Student: A proline lies within a helix at this site on a DUF86 domain-containing protein from Methanomicrobiales. How does the starting nanobody meet it?

Target: MNQTDALDLLIQTDTYLQESKEWLLHSYQICSGIGKKSAYSIEEMDAFEALSSRFARSSDILIQQMFRTIGVVELEPGGSVLDRINRAEKMGYIESAHDVRTIREIRNTIVHEYQHSEIIQLFHDLLDTTPILLESIESTHAYIARYQEK

Starting nanobody: QVQLVESGGGLVQPGGSLRLSCAASGFTISKYTMGWFRQDPGKEREFVAALRGKGGETAYADSVKGRFTISRDNAKNTLYLQMNNPKPEDTAVYYCARAVRYSSGPSGYLPIYWGQGTQVTVSS

The two are predicted to dock like this:
């Protein structure tokens, strides 16, 4: 992939990420108003299912697409997902690699099969962790501004 | 468990000063972004000031810039808001919060834990 194509992809990916962040924030505000409970109504379950879907989408765009594309632009292509998370911390566009690994673990729980007995804990974890995902999206967005001035 | 307890509110004269304190427990404040928010009855909460954990960068709402100062004492795990030259429009309940930055600009902070609030009344 040449540098011009990588820069175009970075800008496009950030556009998708910012759009997904708006929906994620919306769901978070609803679910934070519901709060942590041991049982949820059907309507509350629907709200948390929307939060979980938007969390997974935003985390995938950030971790799977944005971090990879930044690496290509910075001439550090390849590596594992964990390598890209560690680089994001090293380069300063996320605060903590540990926090982003936690985001990834929650995303894996959402997209992989889990038992119904764990769904309440997932919703609590989403409430605890979504602010960190929102922060990571913003810090990455602020970092890539350096590539948008031609 | 995260707890934030505000104190130091009260009645203050315009042009005077008041210092708010926020004792934090359950976490180390120097590792997190901390902030002050305020709310009048019937209105939405508004951002006042933030202090980032790493680097100690500060941000202020335009309405308080130059008059209010956010600071912390890491040894006491305590956040402060020094309110100099308060105006009647600064009358509100003030909340200490642990926050994250989710957007650019001075109001782009999202509080995730709150204290109970402390009332500040600036006489007119």
């Amino acid at each position: 992939m040449n540098q011009t194509d990588a820069l175009d992809l970075l800008i496009q990916t950030d556009t998708y990420l910012q759009e997904s962040k708006e929906w994620l924030l919306h769901s978070y505000q609803i679910c934070s108003g519901i709060g942590k409970k041991s049982a949820y109504s059907i309507e509350e379950m629907d709200a948390f299912e929307a939060l979980s879907s938007r969390f997974a989408r935003s985390s995938d765009i950030l971790i799977q697409q944005m971090f990879r594309t930044i690496g290509v632009v910075e001439l550090e292509p390849g590596g594992s997902v964990l390598d890209r998370i560690n680089r994001a911390e090293k380069m300063g566009y996320i605060e903590s690699a540990h926090d982003v690994r936690t985001i990834r673990e929650i995303r894996n729980t959402i997209v992989h099969e889990y038992q119904h007995s764990e769904i309440i804990q997932l919703f609590h974890d989403l409430l605890d962790t979504t602010p960190i995902l929102l922060e990571s999206i913003e810090s990455t967005h602020a970092y890539i501004a350096r590539y948008q001035e031609k | 468990q995260v707890q934030l307890v505000e104190s130091g509110g009260g009645l203050v004269q315009p042009g005077g000063s008041l210092r708010l304190s926020c004792a934090a427990s359950g976490f180390t404040i120097s590792k997190y972004t901390m902030g002050w928010f305020r709310q009048d009855p019937g209105k939405e909460r508004e951002f006042v000031a933030a202090l980032r954990g790493k680097g100690g960068e500060t941000a202020y709402a335009d309405s308080v810039k130059g008059r209010f100062t956010i600071s912390r004492d890491n040894a006491k795990n305590t956040l402060y808001l020094q309110m100099n030259n308060p105006k009647p429009e600064d009358t509100a309940v003030y909340y200490c919060a642990r926050a994250v930055r989710y957007s650019s600009g001075p109001s782009g902070y999202l509080p995730i834990y709150w204290g109970q609030g402390t009332q500040v009344t600036v006489s007119s």

Tutor: Numbering sequentially along each chain, that is the target's Pro131. The binder's CDR3 loop covers it with Val100 and Ile112, and Val100 also touches target Glu135. Binder Tyr102 rests on target Leu25, and binder Leu110 on target Tyr28. Backbone hydrogen bonds link binder Tyr102 and Ser104 to target Lys21 and Glu138, respectively. All structures and outcomes here come from computation, not measurement.

Student: Mutating the binder, what does p.Arg52Glu + p.Tyr102Phe + p.Leu110Glu do?

Tutor: Predicted affinity falls sharply, and no reliable pose emerges. Putting a charge where leucine meets target Tyr28 may be costly, but the mutations cannot be separated.

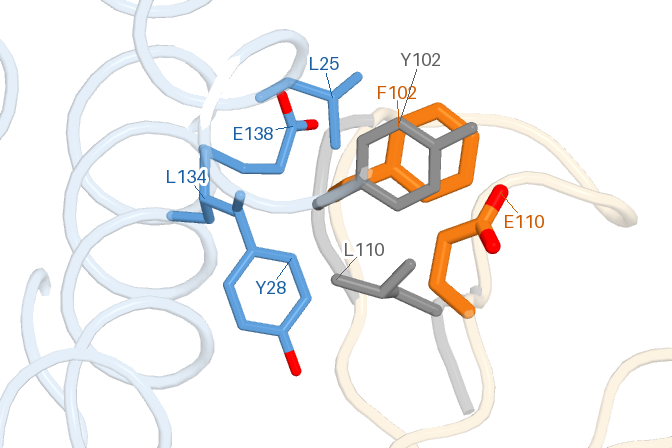
p.Tyr102Phe + p.Leu110Glu overlaid on the earlier pose, with old side chains gray, new ones orange and target residues, including Leu25 and Tyr28, blue. These views use one predicted model apiece and draw its polar contacts as dashes; the description keeps to bonds found in a majority of the models.

Student: And p.Val100Lys + p.Ser104Tyr?

Tutor: It scores far below the incumbent, still the starting design, and has no dependable placement. Long, charged lysine may suit target Pro131 less than compact valine does.

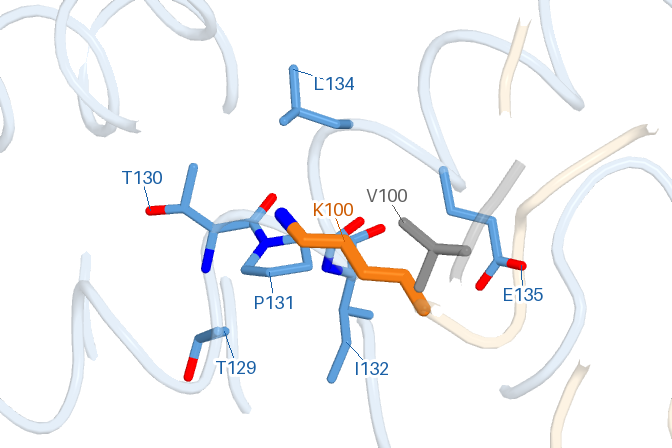
p.Val100Lys on the earlier pose, near target Pro131 and Glu135.

Student: What about p.Arg52Gln + p.Ser104Tyr?

Tutor: Computed binding drops steeply, leaving the pose uncertain. Binder Arg52, in CDR2, has no stable contact to lose, so I suspect the bulky tyrosine near target Glu138.

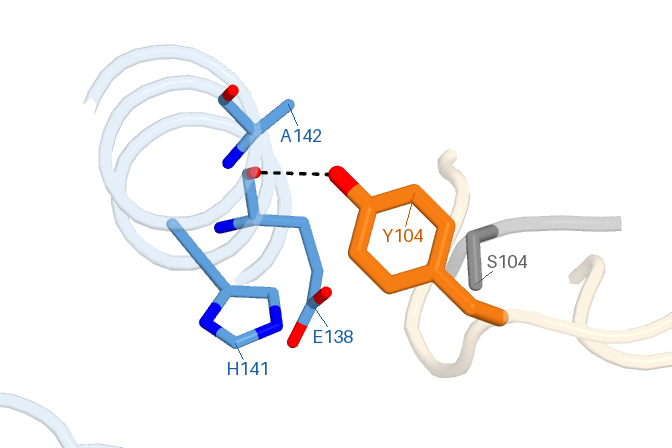
p.Ser104Tyr beside target Glu138, His141 and Ala142.

Student: How does p.Val100Thr + p.Leu110Tyr fare?

Tutor: Far below the incumbent, with no convincing pose. Threonine brings a hydroxyl to target Pro131, and tyrosine adds bulk at target Tyr28; either could disturb nonpolar packing.

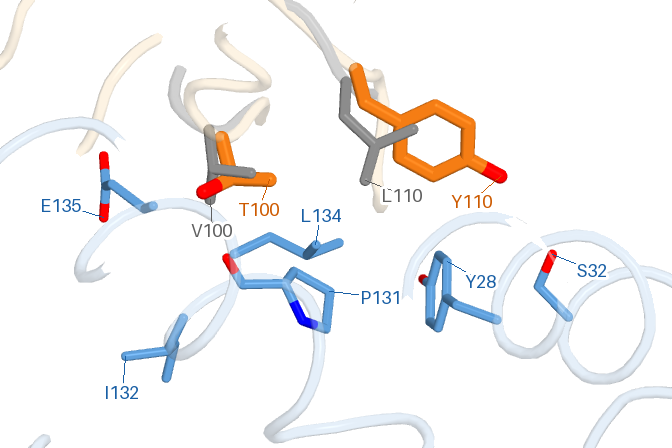
p.Val100Thr + p.Leu110Tyr on the earlier pose, by target Pro131 and Tyr28.

Student: And p.Tyr102Leu + p.Ser104Gly + p.Pro106Leu?

Tutor: Predicted affinity falls a long way, and the binder cannot be placed reliably. Gaining glycine while losing proline might loosen the stretch that makes the backbone hydrogen bonds.

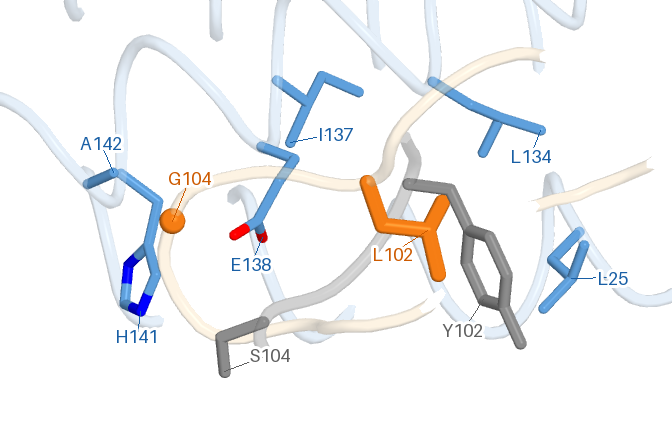
p.Tyr102Leu + p.Ser104Gly on the earlier pose, near target Leu25 and Glu138.

Student: What happens with p.Arg101Asn + p.Tyr102Leu?

Tutor: Computed binding again goes far down, without a trustworthy pose. Binder Arg101 only grazes target Leu134, Glu135 and Glu138. Leucine may replace the ring on target Leu25 poorly, though neither design isolates it.

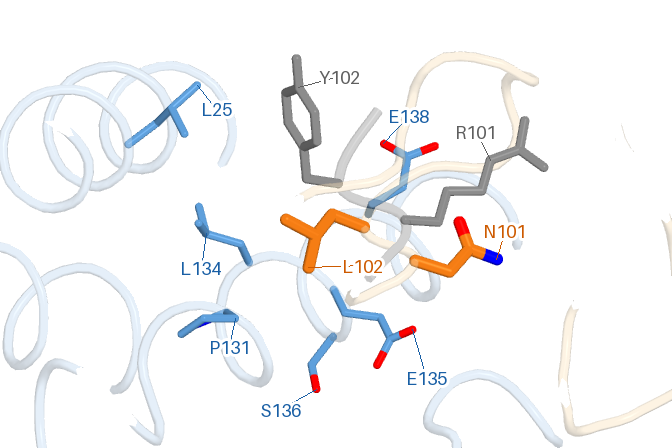
p.Arg101Asn + p.Tyr102Leu on the earlier pose, by target Leu25 and Glu135.

Student: And p.Tyr102Ile + p.Ile112Tyr?

Tutor: Predicted affinity rises, making this the incumbent. Binder Ile102 keeps the backbone bond to target Lys21 and touches target Leu134 as well as Leu25, while binder Tyr112 still covers Pro131. Binder Ser104 loses its bond to target Glu138. Isoleucine plausibly fits well between the leucines, but either mutation could supply the gain.

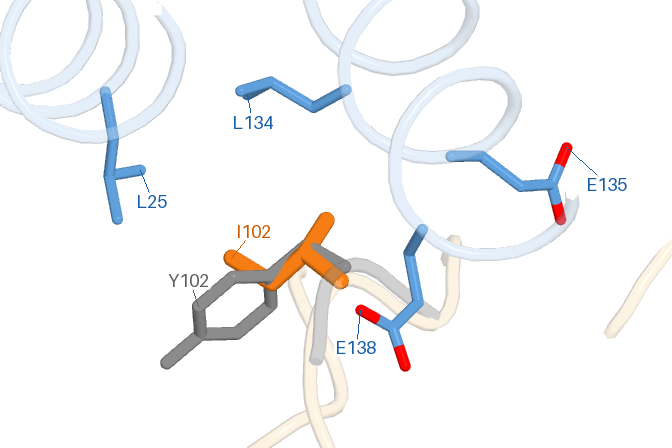
p.Tyr102Ile with target Leu25 and Leu134.

Student: From there, p.Ile102Thr + p.Ser103Ala?

Tutor: That scores far below the new incumbent, with its placement unresolved. Binder Ser103 merely brushes target Glu138, so the likelier cause is small, polar threonine facing the target's leucines.

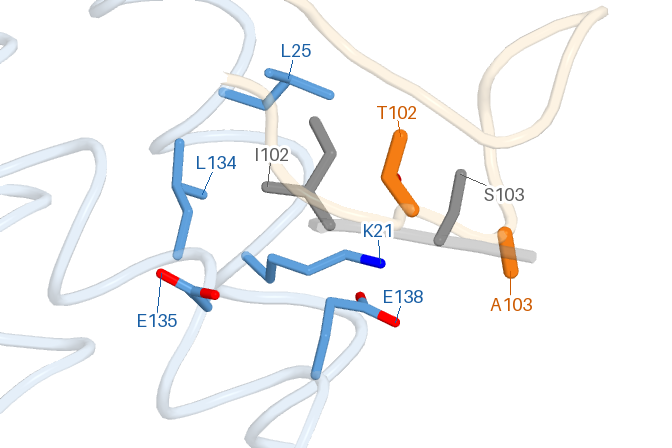
p.Ile102Thr + p.Ser103Ala near target Leu25, Leu134 and Glu138.

Student: What of p.Lys54Arg + p.Tyr112Thr?

Tutor: Computed binding goes down. In CDR2, Arg54 turns a glancing contact with target Glu95 into a salt bridge, and binder Thr112 still touches Pro131. Perhaps losing the ring's broad surface outweighs the new charge pair.

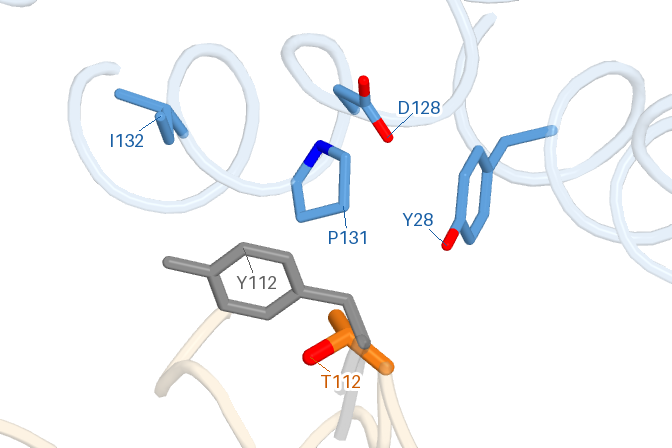
p.Tyr112Thr beside target Asp128 and Pro131.

Student: And p.Val100Arg + p.Tyr112Met?

Tutor: Predicted affinity falls heavily. Yet both positions retain target Pro131, binder Leu110 joins them, and Arg100 adds contact with target Ile132 and a salt bridge to Glu135. The contacts do not explain this loss.

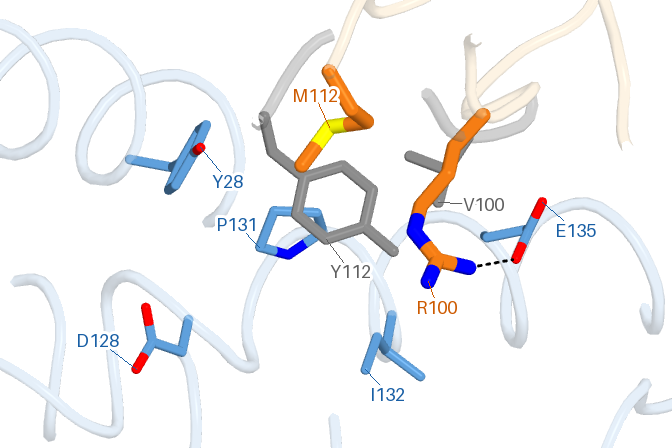
p.Val100Arg + p.Tyr112Met around target Pro131, Ile132 and Glu135.

Student: How about p.Ile102Val + p.Leu110Tyr?

Tutor: It scores far below the incumbent, and the pose shifts. Binder Val102 keeps target Lys21 and Leu25 but loses Leu134, while binder Tyr110 reaches target Gln29 besides Tyr28. Binder Val100 slides from target Pro131 to Leu134, and binder Arg101 settles against target Glu138. Shrinking one side chain while enlarging another may unseat the loop.

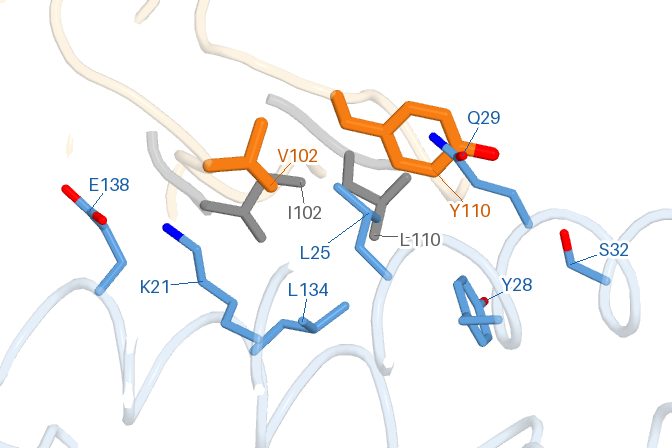
p.Ile102Val + p.Leu110Tyr with target Leu25, Tyr28, Gln29 and Leu134.

Student: And p.Ser103Tyr + p.Pro106Leu + p.Pro111Ala?

Tutor: Computed binding goes up, and all three carry forward. Where serine only skims target Glu138, binder Tyr103 lies against target Lys21, Glu22 and Leu25 and hydrogen-bonds to Glu22. A ring with a polar tip suits that mixed surface and probably helps. Binder Leu106 and Ala111, like the prolines, make no lasting contact, but could alter the loop's shape.

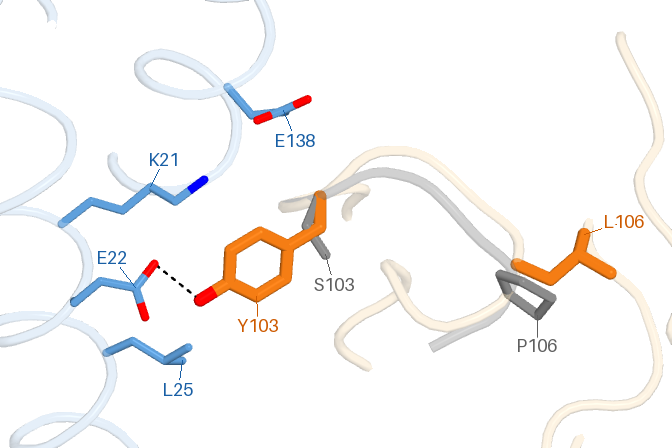
p.Ser103Tyr + p.Pro106Leu with target Lys21, Glu22 and Leu25.

Student: What does p.Arg101Asp + p.Leu110Val give?

Tutor: A large fall in predicted affinity, and no credible pose. Aspartate may be repelled by target Glu135 and Glu138, and valine may be too short for target Tyr28.

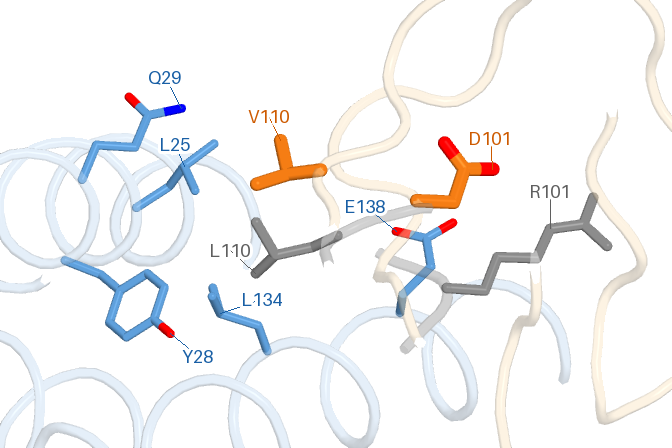
p.Arg101Asp + p.Leu110Val near target Glu138 and Tyr28.

Student: And p.Val100Met + p.Tyr103His + p.Tyr112Val?

Tutor: This design scores far below the incumbent and lacks a clear pose. It changes the cover over target Pro131 and the ring bonded to target Glu22 together, so the cause stays open.

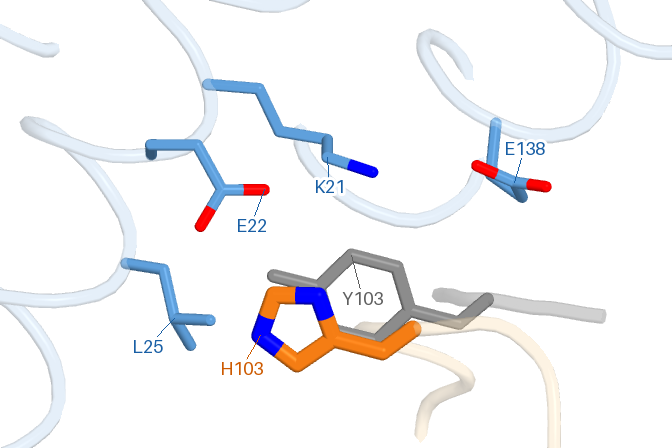
p.Tyr103His beside target Lys21, Glu22 and Leu25.

Student: What about p.Val100Leu + p.Arg101Asn + p.Ser104His?

Tutor: Computed binding goes down sharply, with no reliable placement. Binder Arg101 and Ser104 touch the incumbent's target only lightly, so leucine may fit poorly against target Pro131 and Glu135, though nothing isolates it.

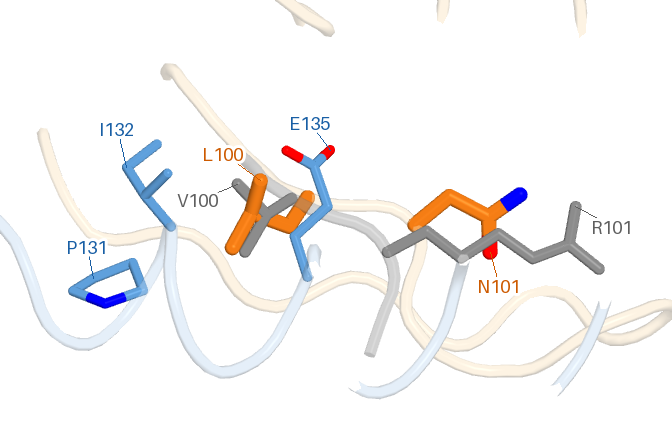
p.Val100Leu + p.Arg101Asn on the earlier pose, by target Pro131 and Glu135.

Student: And p.Lys31Arg + p.Ala99Ile?

Tutor: It scores above the incumbent and replaces it. Neither position, in CDR1 and CDR3 respectively, contacts the target consistently before or after, so contacts leave the gain unexplained.

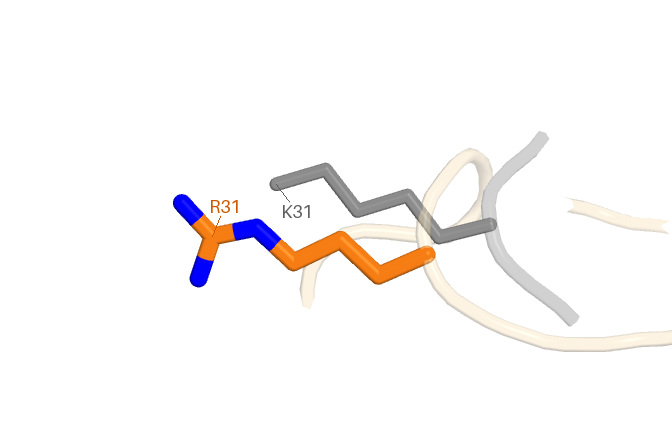
p.Lys31Arg, with no target residue near enough to draw.

Student: Which design is best overall?

Tutor: That one, with predicted affinity far above the start and a confidently modelled interface. It carries p.Lys31Arg + p.Ala99Ile + p.Tyr102Ile + p.Ser103Tyr + p.Pro106Leu + p.Pro111Ala + p.Ile112Tyr.

Final nanobody: QVQLVESGGGLVQPGGSLRLSCAASGFTISRYTMGWFRQDPGKEREFVAALRGKGGETAYADSVKGRFTISRDNAKNTLYLQMNNPKPEDTAVYYCARIVRIYSGLSGYLAYYWGQGTQVTVSS

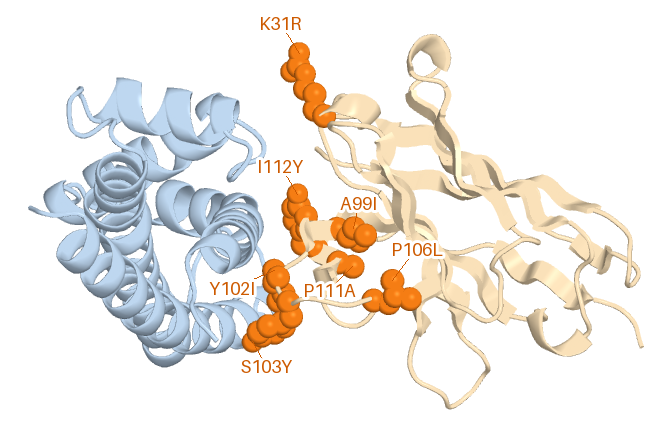
The final complex, target pale blue and binder pale orange, with side chains changed from the start as orange spheres.

Student: So what does this target want from a binder?

Tutor: The predictions favor a CDR3 fitted closely to its helices. They favor compact Val100 and aromatic Tyr112 over target Pro131, nonpolar Leu110 against target Tyr28 and Pro131, branched Ile102 across target Leu25 and Leu134, and Tyr103 hydrogen-bonded to target Glu22.

Polar contacts complete the final model. Binder Ile102 and Ser104 make backbone bonds to target Lys21 and Glu138, and binder Tyr113 hydrogen-bonds to target Asp128. Target Glu95 forms a salt bridge with binder Arg52 and, through its backbone, a hydrogen bond with binder Lys54.

The predictions disfavor designs that replace binder Val100, Arg101, Ser104 or Leu110, or shrink Ile102, Tyr103 or Tyr112, although those mutations always come with others. An added salt bridge is no guarantee of better computed binding.